User: The target is a nucleotidyltransferase domain-containing protein from Eubacteriales.

Target sequence: MNVNSFNKEIDYIKKQLIEKFNPKEIILFGSVAKGIFREDSDIDLCIIKDTMNKRELLTNIYVNIESNIPFDLVLYTNEEWNNCINDKSSFAYSIINTGVKIYG

Starting nanobody, numbered sequentially along the chain: EVQLVESGGGLVQPGGSLRLSCAASGFTFSSYEMSWVRQAPGKGLEWIGEIDSGGSTHYNPSLKSLVTISRDNSKNTLYLQMNSLRAEDTATYYCAKPLEDGMAYISRNFKFLYWGQGTTVTVSS

The two are predicted to dock like this:
């Protein structure tokens, strides 16, 4: 697996997310965002989108998005995201400072 | 320092019941959604269910009839009640919390969770 294969797959996932779910933001994070491409690497995506039921939305995204590379998701509402990104000890802070915004 | 310490495992006969506990410290337990996950010998991790800060539960549909998750926020303790246990329920049982409050996730390997050490349940006749 090389960087071009990951980039192609990330773009494919991104287009589906935008078309089907209209998120506010999508951020790529984890090893692939840092340029570390291992054969067993998966794609880590952070989705910012308001919802009344985060588990239900996240499950719907996961089952309706096609990918040839395994991907993992985290989900924040806009308010949660904005509250967390200024706390240097939060996971959201790590995502925004080491990840790559790919939409929004 | 975040700590999650599971207890209550042991040997139980088929058809029996067992209550597992998870003692939590180092974070505001009452504000976090909490989860139970298990790993049978030689198998992958299996999500059992979760309980939110308000006490609402969601379960793996294949396990829903066998398990009940509860919490006591005054004792910083998460519970897993298991009934009608079968040999296939033999596993190490872990409690877990999300890496931060409010975060929801899906991961093949549950990597966005902080884990306890686990407690082993053996179901044998």
């Amino acid at each position: 697996m090389n960087v071009n294969s990951f980039n192609k797959e990330i773009d494919y996932i991104k287009k589906q997310l935008i078309e089907k779910f209209n998120p506010k933001e999508i951020i790529l994070f984890g090893s692939v965002a840092k340029g570390i491409f291992r054969e067993d690497s998966d794609i880590d995506l952070c989705i910012i989108k308001d919802t009344m039921n985060k588990r239900e939305l996240l499950t719907n995204i996961y089952v309706n998005i096609e990918s040839n590379i395994p991907f993992d998701l985290v989900l924040y509402t806009n308010e949660e995201w904005n509250n967390c990104i200024n706390d240097k000890s939060s996971f959201a802070y790590s995502i925004i400072n080491t990840g790559v915004k790919i939409y929004g | 320092e975040v700590q999650l310490v599971e207890s209550g495992g042991g040997l139980v006969q088929p058809g029996g019941s067992l209550r597992l506990s998870c003692a939590a410290s180092g974070f505001t337990f009452s504000s976090y959604e909490m989860s139970w996950v298990r790993q049978a010998p030689g198998k992958g991790l299996e999500w059992i269910g979760e309980i939110d800060s308000g006490g609402s539960t969601h379960y793996n549909p294949s396990l829903k009839s066998l398990v009940t998750i509860s919490r006591d926020n005054s004792k910083n303790t998460l519970y897993l009640q298991m009934n009608s246990l079968r040999a296939e329920d033999t596993a190490t049982y872990y409690c877990a919390k999300p890496l931060e409050d409010g975060m929801a996730y899906i991961s093949r390997n549950f990597k966005f969770l902080y884990w306890g050490q686990g407690t082993t349940v053996t179901v044998s006749s």

Expert: All structures and binding effects here are computed, and only experiments could confirm them.

User: What does changing the binder's methionine 103 to phenylalanine do?

Expert: It is predicted to impair binding. Met103, in the CDR3 loop, rests against the target's Val74, Tyr76 and Phe91. The variant has no reliable modelled placement, so a poor fit for the rigid ring is only a guess.

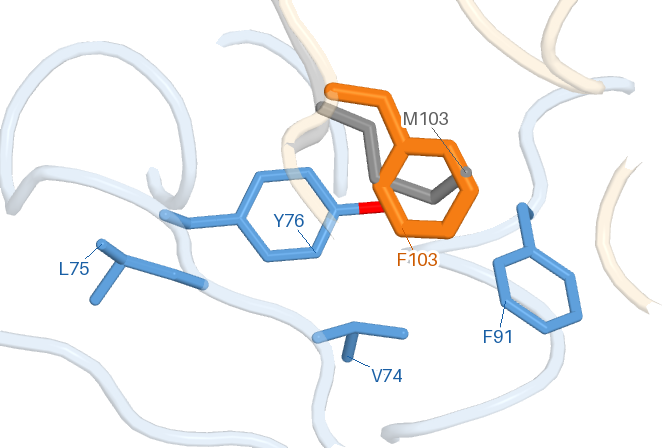
Methionine 103 to phenylalanine, with the old side chain gray, the new one orange, and target residues Val74, Leu75, Tyr76 and Phe91 blue. Here and below, any dashes link polar atoms that lie close in one sampled model; the text goes by what most predictions agree on, which may be fewer bonds.

User: What about glutamate 100 to phenylalanine?

Expert: This is a poorer predicted binder, so the parent sequence stays. Glu100 in CDR3 hydrogen-bonds to the target's Tyr76 and the backbone of Phe91 and Ala92. A phenylalanine side chain cannot make those bonds, which may explain the loss, though the variant's pose is uncertain.

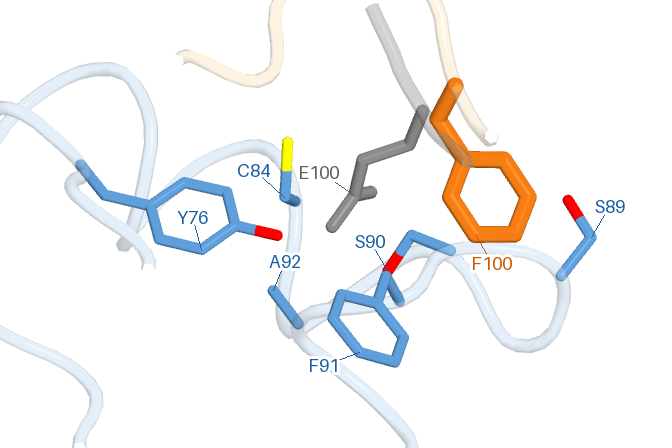
Glutamate 100 to phenylalanine, near target Tyr76, Cys84, Phe91 and Ala92.

User: And glutamate 50 to arginine?

Expert: Predicted binding is about unchanged, and the edit is not kept. This CDR2 residue trades a salt bridge with target Arg55 for contact between like charges. The binder's Glu33 also pairs with Arg55 and may cushion the change.

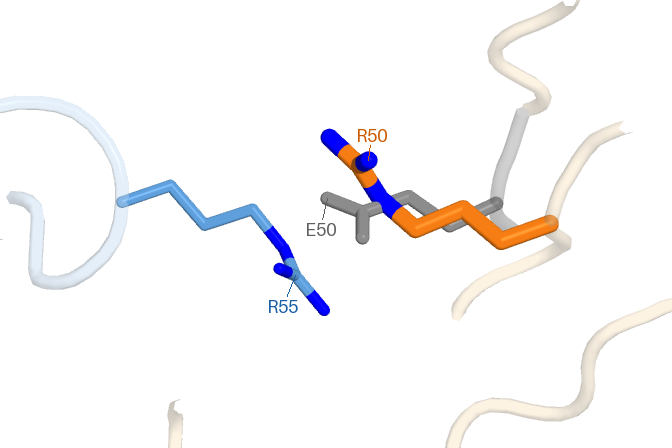
Glutamate 50 to arginine, beside target Arg55.

User: How does tyrosine 105 to threonine fare?

Expert: It gives a far better predicted binder, which becomes the parent sequence. Both residues at this CDR3 position touch target Val74 and bond to Arg55 through their backbone, but threonine adds a hydrogen bond to the backbone of target Leu73. Its short side chain probably holds a hydroxyl at a suitable distance from that strand.

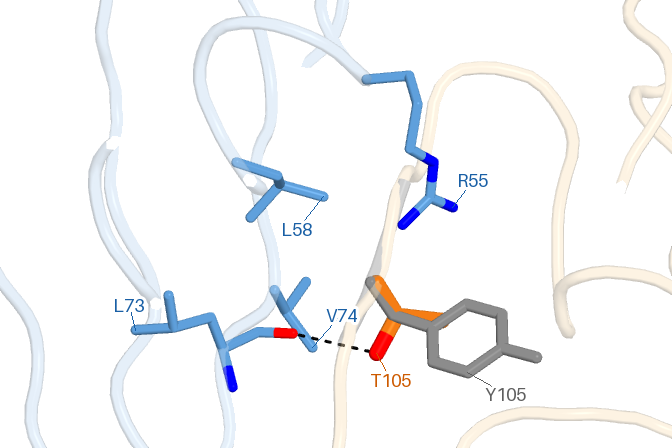
Tyrosine 105 to threonine, with target Arg55, Leu58, Leu73 and Val74.

User: Suppose one step changes glutamate 33 to arginine, aspartate 101 to proline and alanine 104 to valine.

Expert: Together they are predicted to improve binding, and all three carry forward. In CDR3, Val104 keeps the backbone bond to target Leu75 and extends its packing from Lys54 to Arg55 and Leu58 on the target's helix. Pro101 makes no lasting contact, where aspartate only grazes target Cys84. In CDR1, Arg33 gives up the salt bridge to target Arg55 and sits near the similarly charged Lys54. Valine's added packing is a plausible cause, but no edit is isolated.

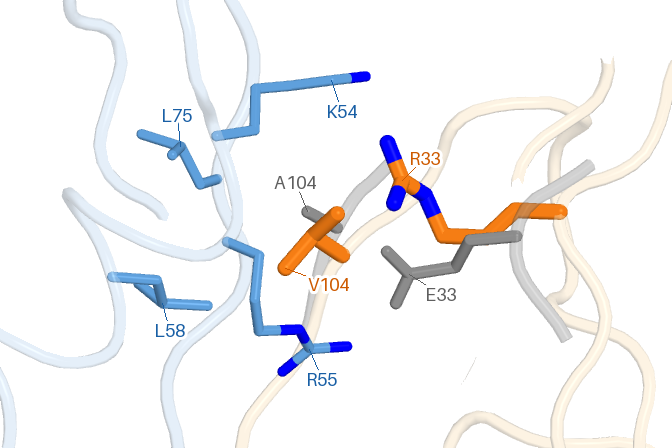
Alanine 104 to valine and glutamate 33 to arginine, with target Lys54, Arg55, Leu58 and Leu75.

User: What happens with glutamate 100 to aspartate?

Expert: The result is a better predicted binder and the new parent sequence. Asp100 keeps the hydrogen bonds to target Tyr76, Phe91 and Ala92, and also lies against Cys84 and Ser90, which glutamate no longer does after the previous step. The binder's Met103 regains contact with target Tyr76, and Thr105 its bond to target Leu73. The shorter acid may let the loop settle closer.

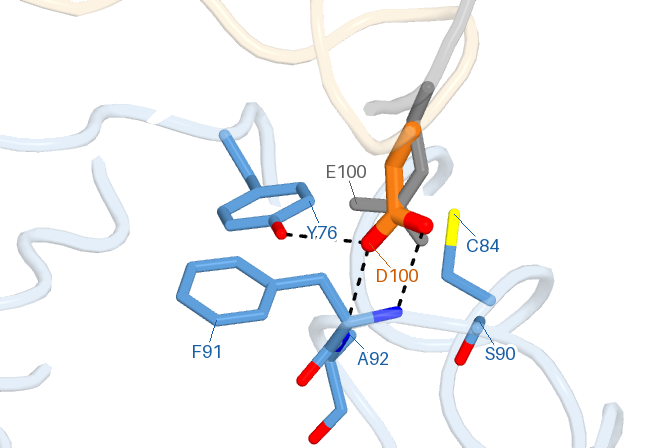
Glutamate 100 to aspartate, among target Tyr76, Cys84, Ser90, Phe91 and Ala92.

User: How about glycine 102 to alanine, serine 107 to alanine and arginine 108 to isoleucine?

Expert: These CDR3 edits are predicted to impair binding greatly and are dropped. Ala102 adds contact with target Tyr76 and Glu80, while Ala107 loses serine's contact with target Asp72. Ile108 touches target Tyr62, replacing arginine's salt bridge to Asp42, packing against Pro70 and backbone bond to Asp72. Losing a positive charge at this acidic patch is a likely cost, although the edits cannot be separated.

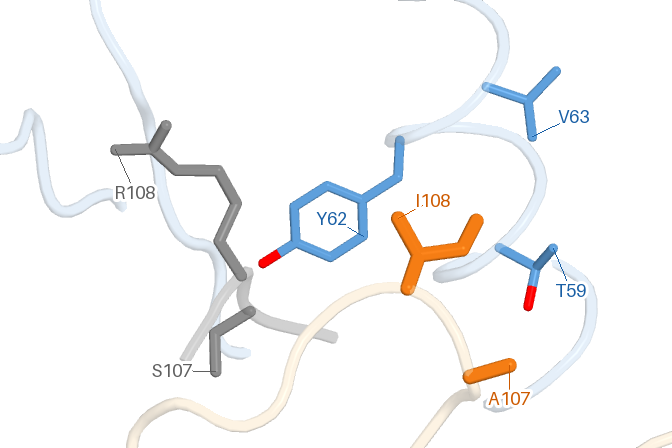
Arginine 108 to isoleucine and serine 107 to alanine, with the old binder overlaid on the new pose, near target Thr59, Tyr62 and Val63.

User: And arginine 33 to leucine, glycine 102 to arginine and threonine 105 to isoleucine?

Expert: That combination is a poorer predicted binder and is set aside. Leu33 lacks arginine's close approach to target Lys54, and Arg102 adds contact with target Glu80. Ile105 still touches target Val74 but, having no hydroxyl, loses the bond to Leu73, which may contribute.

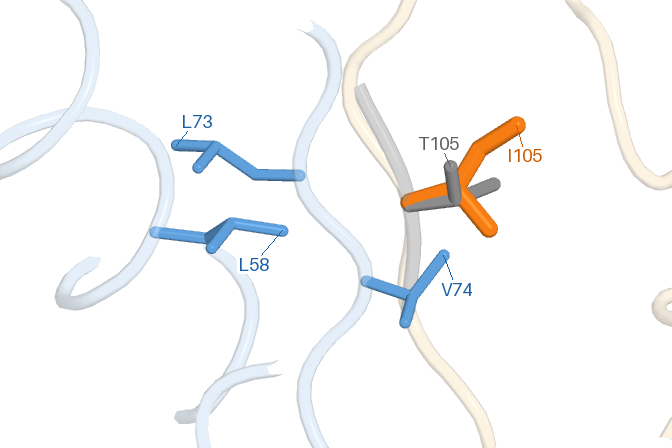
Threonine 105 to isoleucine, beside target Leu58, Leu73 and Val74.

User: What does arginine 33 to leucine do alone?

Expert: It leaves predicted binding about the same, so Arg33 stays. Leucine removes the like charge near target Lys54 but finds no stable contact. This suggests that the previous step's loss involves binder position 102, 105 or both.

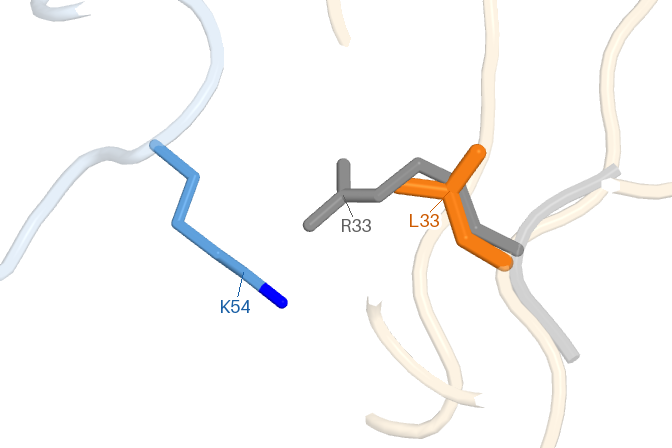
Arginine 33 to leucine, near target Lys54.

User: What of glutamate 50 to arginine, threonine 105 to valine and phenylalanine 112 to alanine?

Expert: They make a far poorer predicted binder, and none is kept. The variant cannot be placed with confidence, so any explanation rests on the parent sequence. The edits remove the acid paired with target Arg55, the hydroxyl bonded to target Leu73, and a CDR3 ring that covers target Phe29, Asp44, Val74 and Phe91. Any of these could matter.

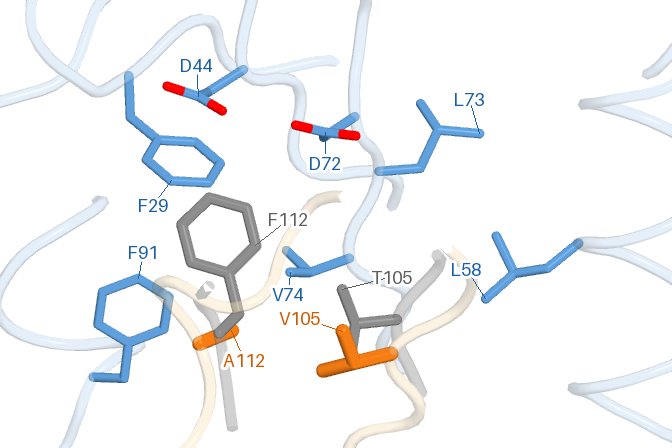
Phenylalanine 112 to alanine and threonine 105 to valine, with target Phe29, Asp44, Leu73, Val74 and Phe91.

User: How does leucine 99 to valine turn out?

Expert: It is predicted to impair binding, so Leu99 remains. Either residue at this CDR3 position touches target Phe91, but with valine the binder's Met103 loses contact with that ring. The longer leucine may help organize this hydrophobic cluster.

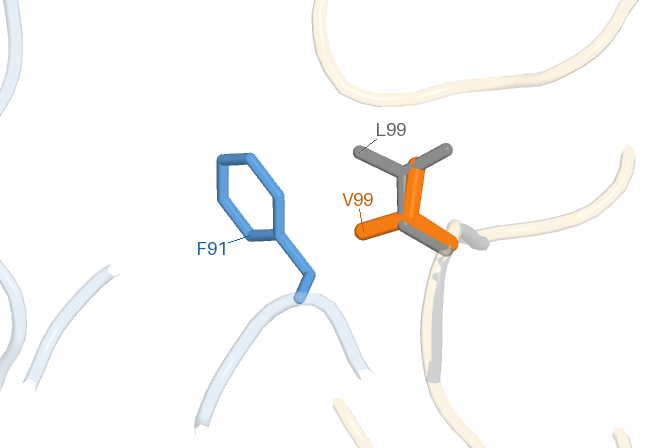
Leucine 99 to valine, beside target Phe91.

User: And isoleucine 106 to leucine?

Expert: The two are comparable predicted binders, and Ile106 is retained. Both CDR3 residues nestle against target Leu58 and Tyr62 and pair backbones with Leu73. The binder's Thr105 loses contact with target Val74, at no evident cost.

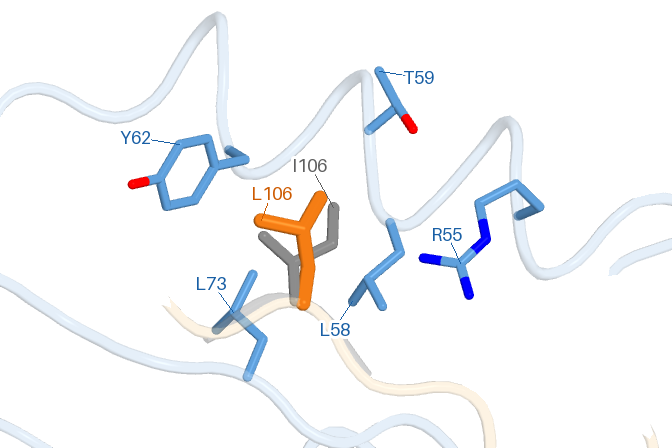
Isoleucine 106 to leucine, with target Leu58, Tyr62 and Leu73.

User: What follows from methionine 103 to glycine?

Expert: This edit is predicted to impair binding severely and is discarded. Glycine only brushes target Leu75 and Tyr76, giving up methionine's packing against Val74, Tyr76 and Phe91. The binder's Asp100 and Thr105 lose contacts too, suggesting that methionine both covers a hydrophobic patch and steadies the loop.

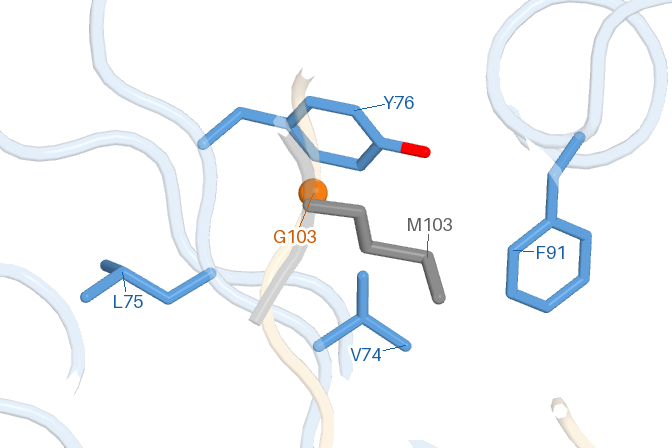
Methionine 103 to glycine, near target Val74, Leu75, Tyr76 and Phe91.

User: What does glutamate 50 to arginine do alone in the current parent sequence?

Expert: Here it yields a far poorer predicted binder, so Glu50 stays. Target Arg55 loses its salt bridge and its contact with the binder's His58, and now faces the binder's Arg50 and Arg33. The same edit is roughly neutral with Glu33 present, so Arg55 plausibly needs at least one acidic partner, though the two backgrounds also differ elsewhere.

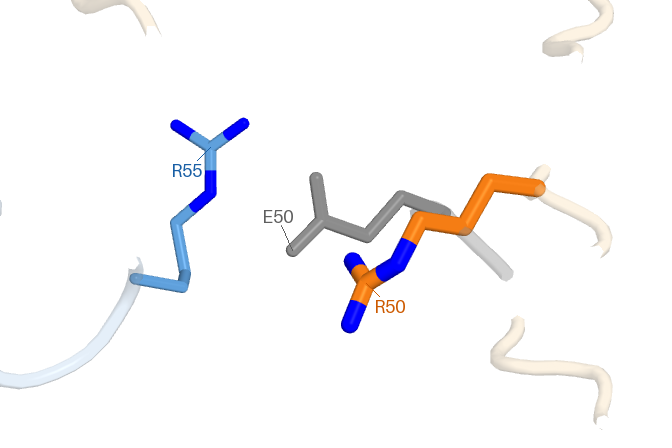
Glutamate 50 to arginine, next to target Arg55.

User: How about isoleucine 106 to glutamine?

Expert: Glutamine is predicted to impair binding and is not adopted. It gains a hydrogen bond to target Tyr62 but loses the contact with Leu58 and the backbone pairing with Leu73. Since leucine is tolerated, this site appears to prefer a hydrophobic side chain.

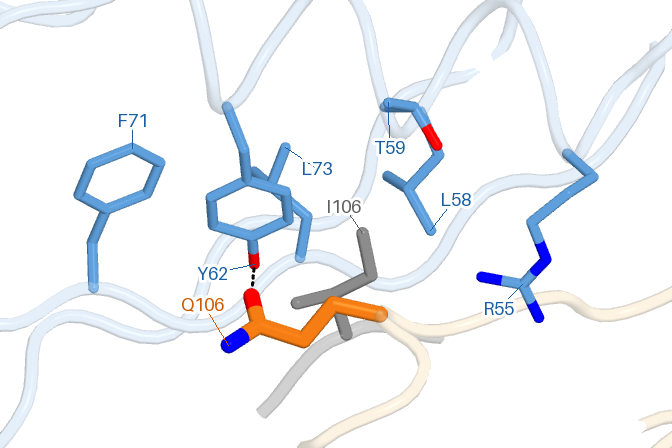
Isoleucine 106 to glutamine, among target Leu58, Tyr62, Phe71 and Leu73.

User: And glycine 102 to lysine, isoleucine 106 to methionine and serine 107 to aspartate?

Expert: This step gives a much poorer predicted binder, leaving the parent sequence unchanged. The contacts do not explain it: the old ones persist, while Lys102 adds target Glu80 and Met106 adds target Thr59. Repulsion between the binder's Asp107 and the target's Asp72 is possible, as is a need for glycine's flexibility at 102.

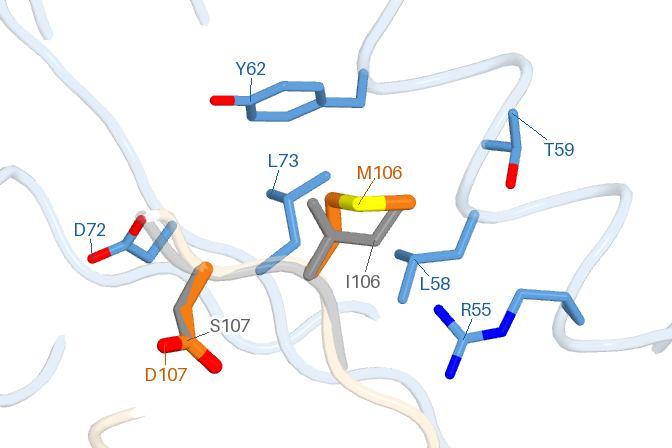
Isoleucine 106 to methionine and serine 107 to aspartate, with target Leu58, Thr59, Tyr62 and Asp72.

User: Which design ranks best overall?

Expert: It is the one combining glutamate 33 to arginine, glutamate 100 to aspartate, aspartate 101 to proline, alanine 104 to valine and tyrosine 105 to threonine. It is a far better predicted binder than the start, with a confidently modelled interface.

Its sequence: EVQLVESGGGLVQPGGSLRLSCAASGFTFSSYRMSWVRQAPGKGLEWIGEIDSGGSTHYNPSLKSLVTISRDNSKNTLYLQMNSLRAEDTATYYCAKPLDPGMVTISRNFKFLYWGQGTTVTVSS

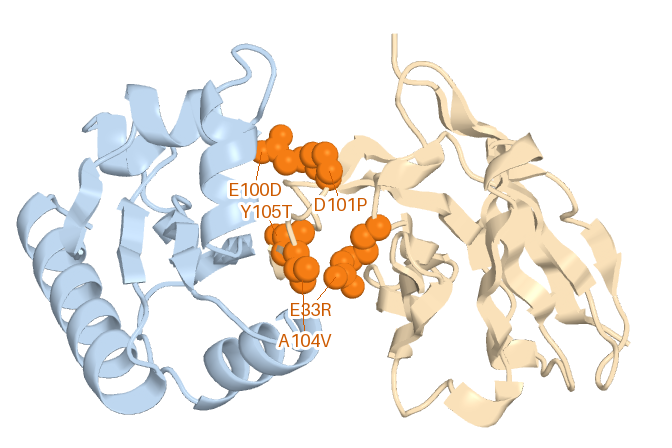
The whole complex, with the target pale blue, the binder pale orange and side chains that differ from the start as orange spheres.

User: What does this target want from a binder?

Expert: The predictions favor a CDR3 whose backbone at 104 and 106 pairs with the target strand at Leu75 and Leu73. They favor threonine's small hydroxyl-bearing side chain at 105, and a short acid at 100 to bond with target Tyr76 and the backbone of Phe91 and Ala92.

For hydrophobic packing, the preferred binder has Leu99, Met103 and Phe112 around target Phe91, and isoleucine or leucine at 106, alongside Val104, against target Leu58. For charge, it offers Glu50 to target Arg55, and Arg108 and Lys111 to the target's acidic patch of Asp42, Asp44 and Asp72. Val104, Arg108 and Phe112 change only in combined steps, and Lys111 never does, so their individual worth is less certain.

The predictions disfavor phenylalanine at binder position 100 or 103, a shortened side chain at 99 or 103, glutamine at 106, and arginine at both 33 and 50. Every step replacing Gly102 also ranks lower, always alongside other edits, so keeping glycine there is the cautious choice.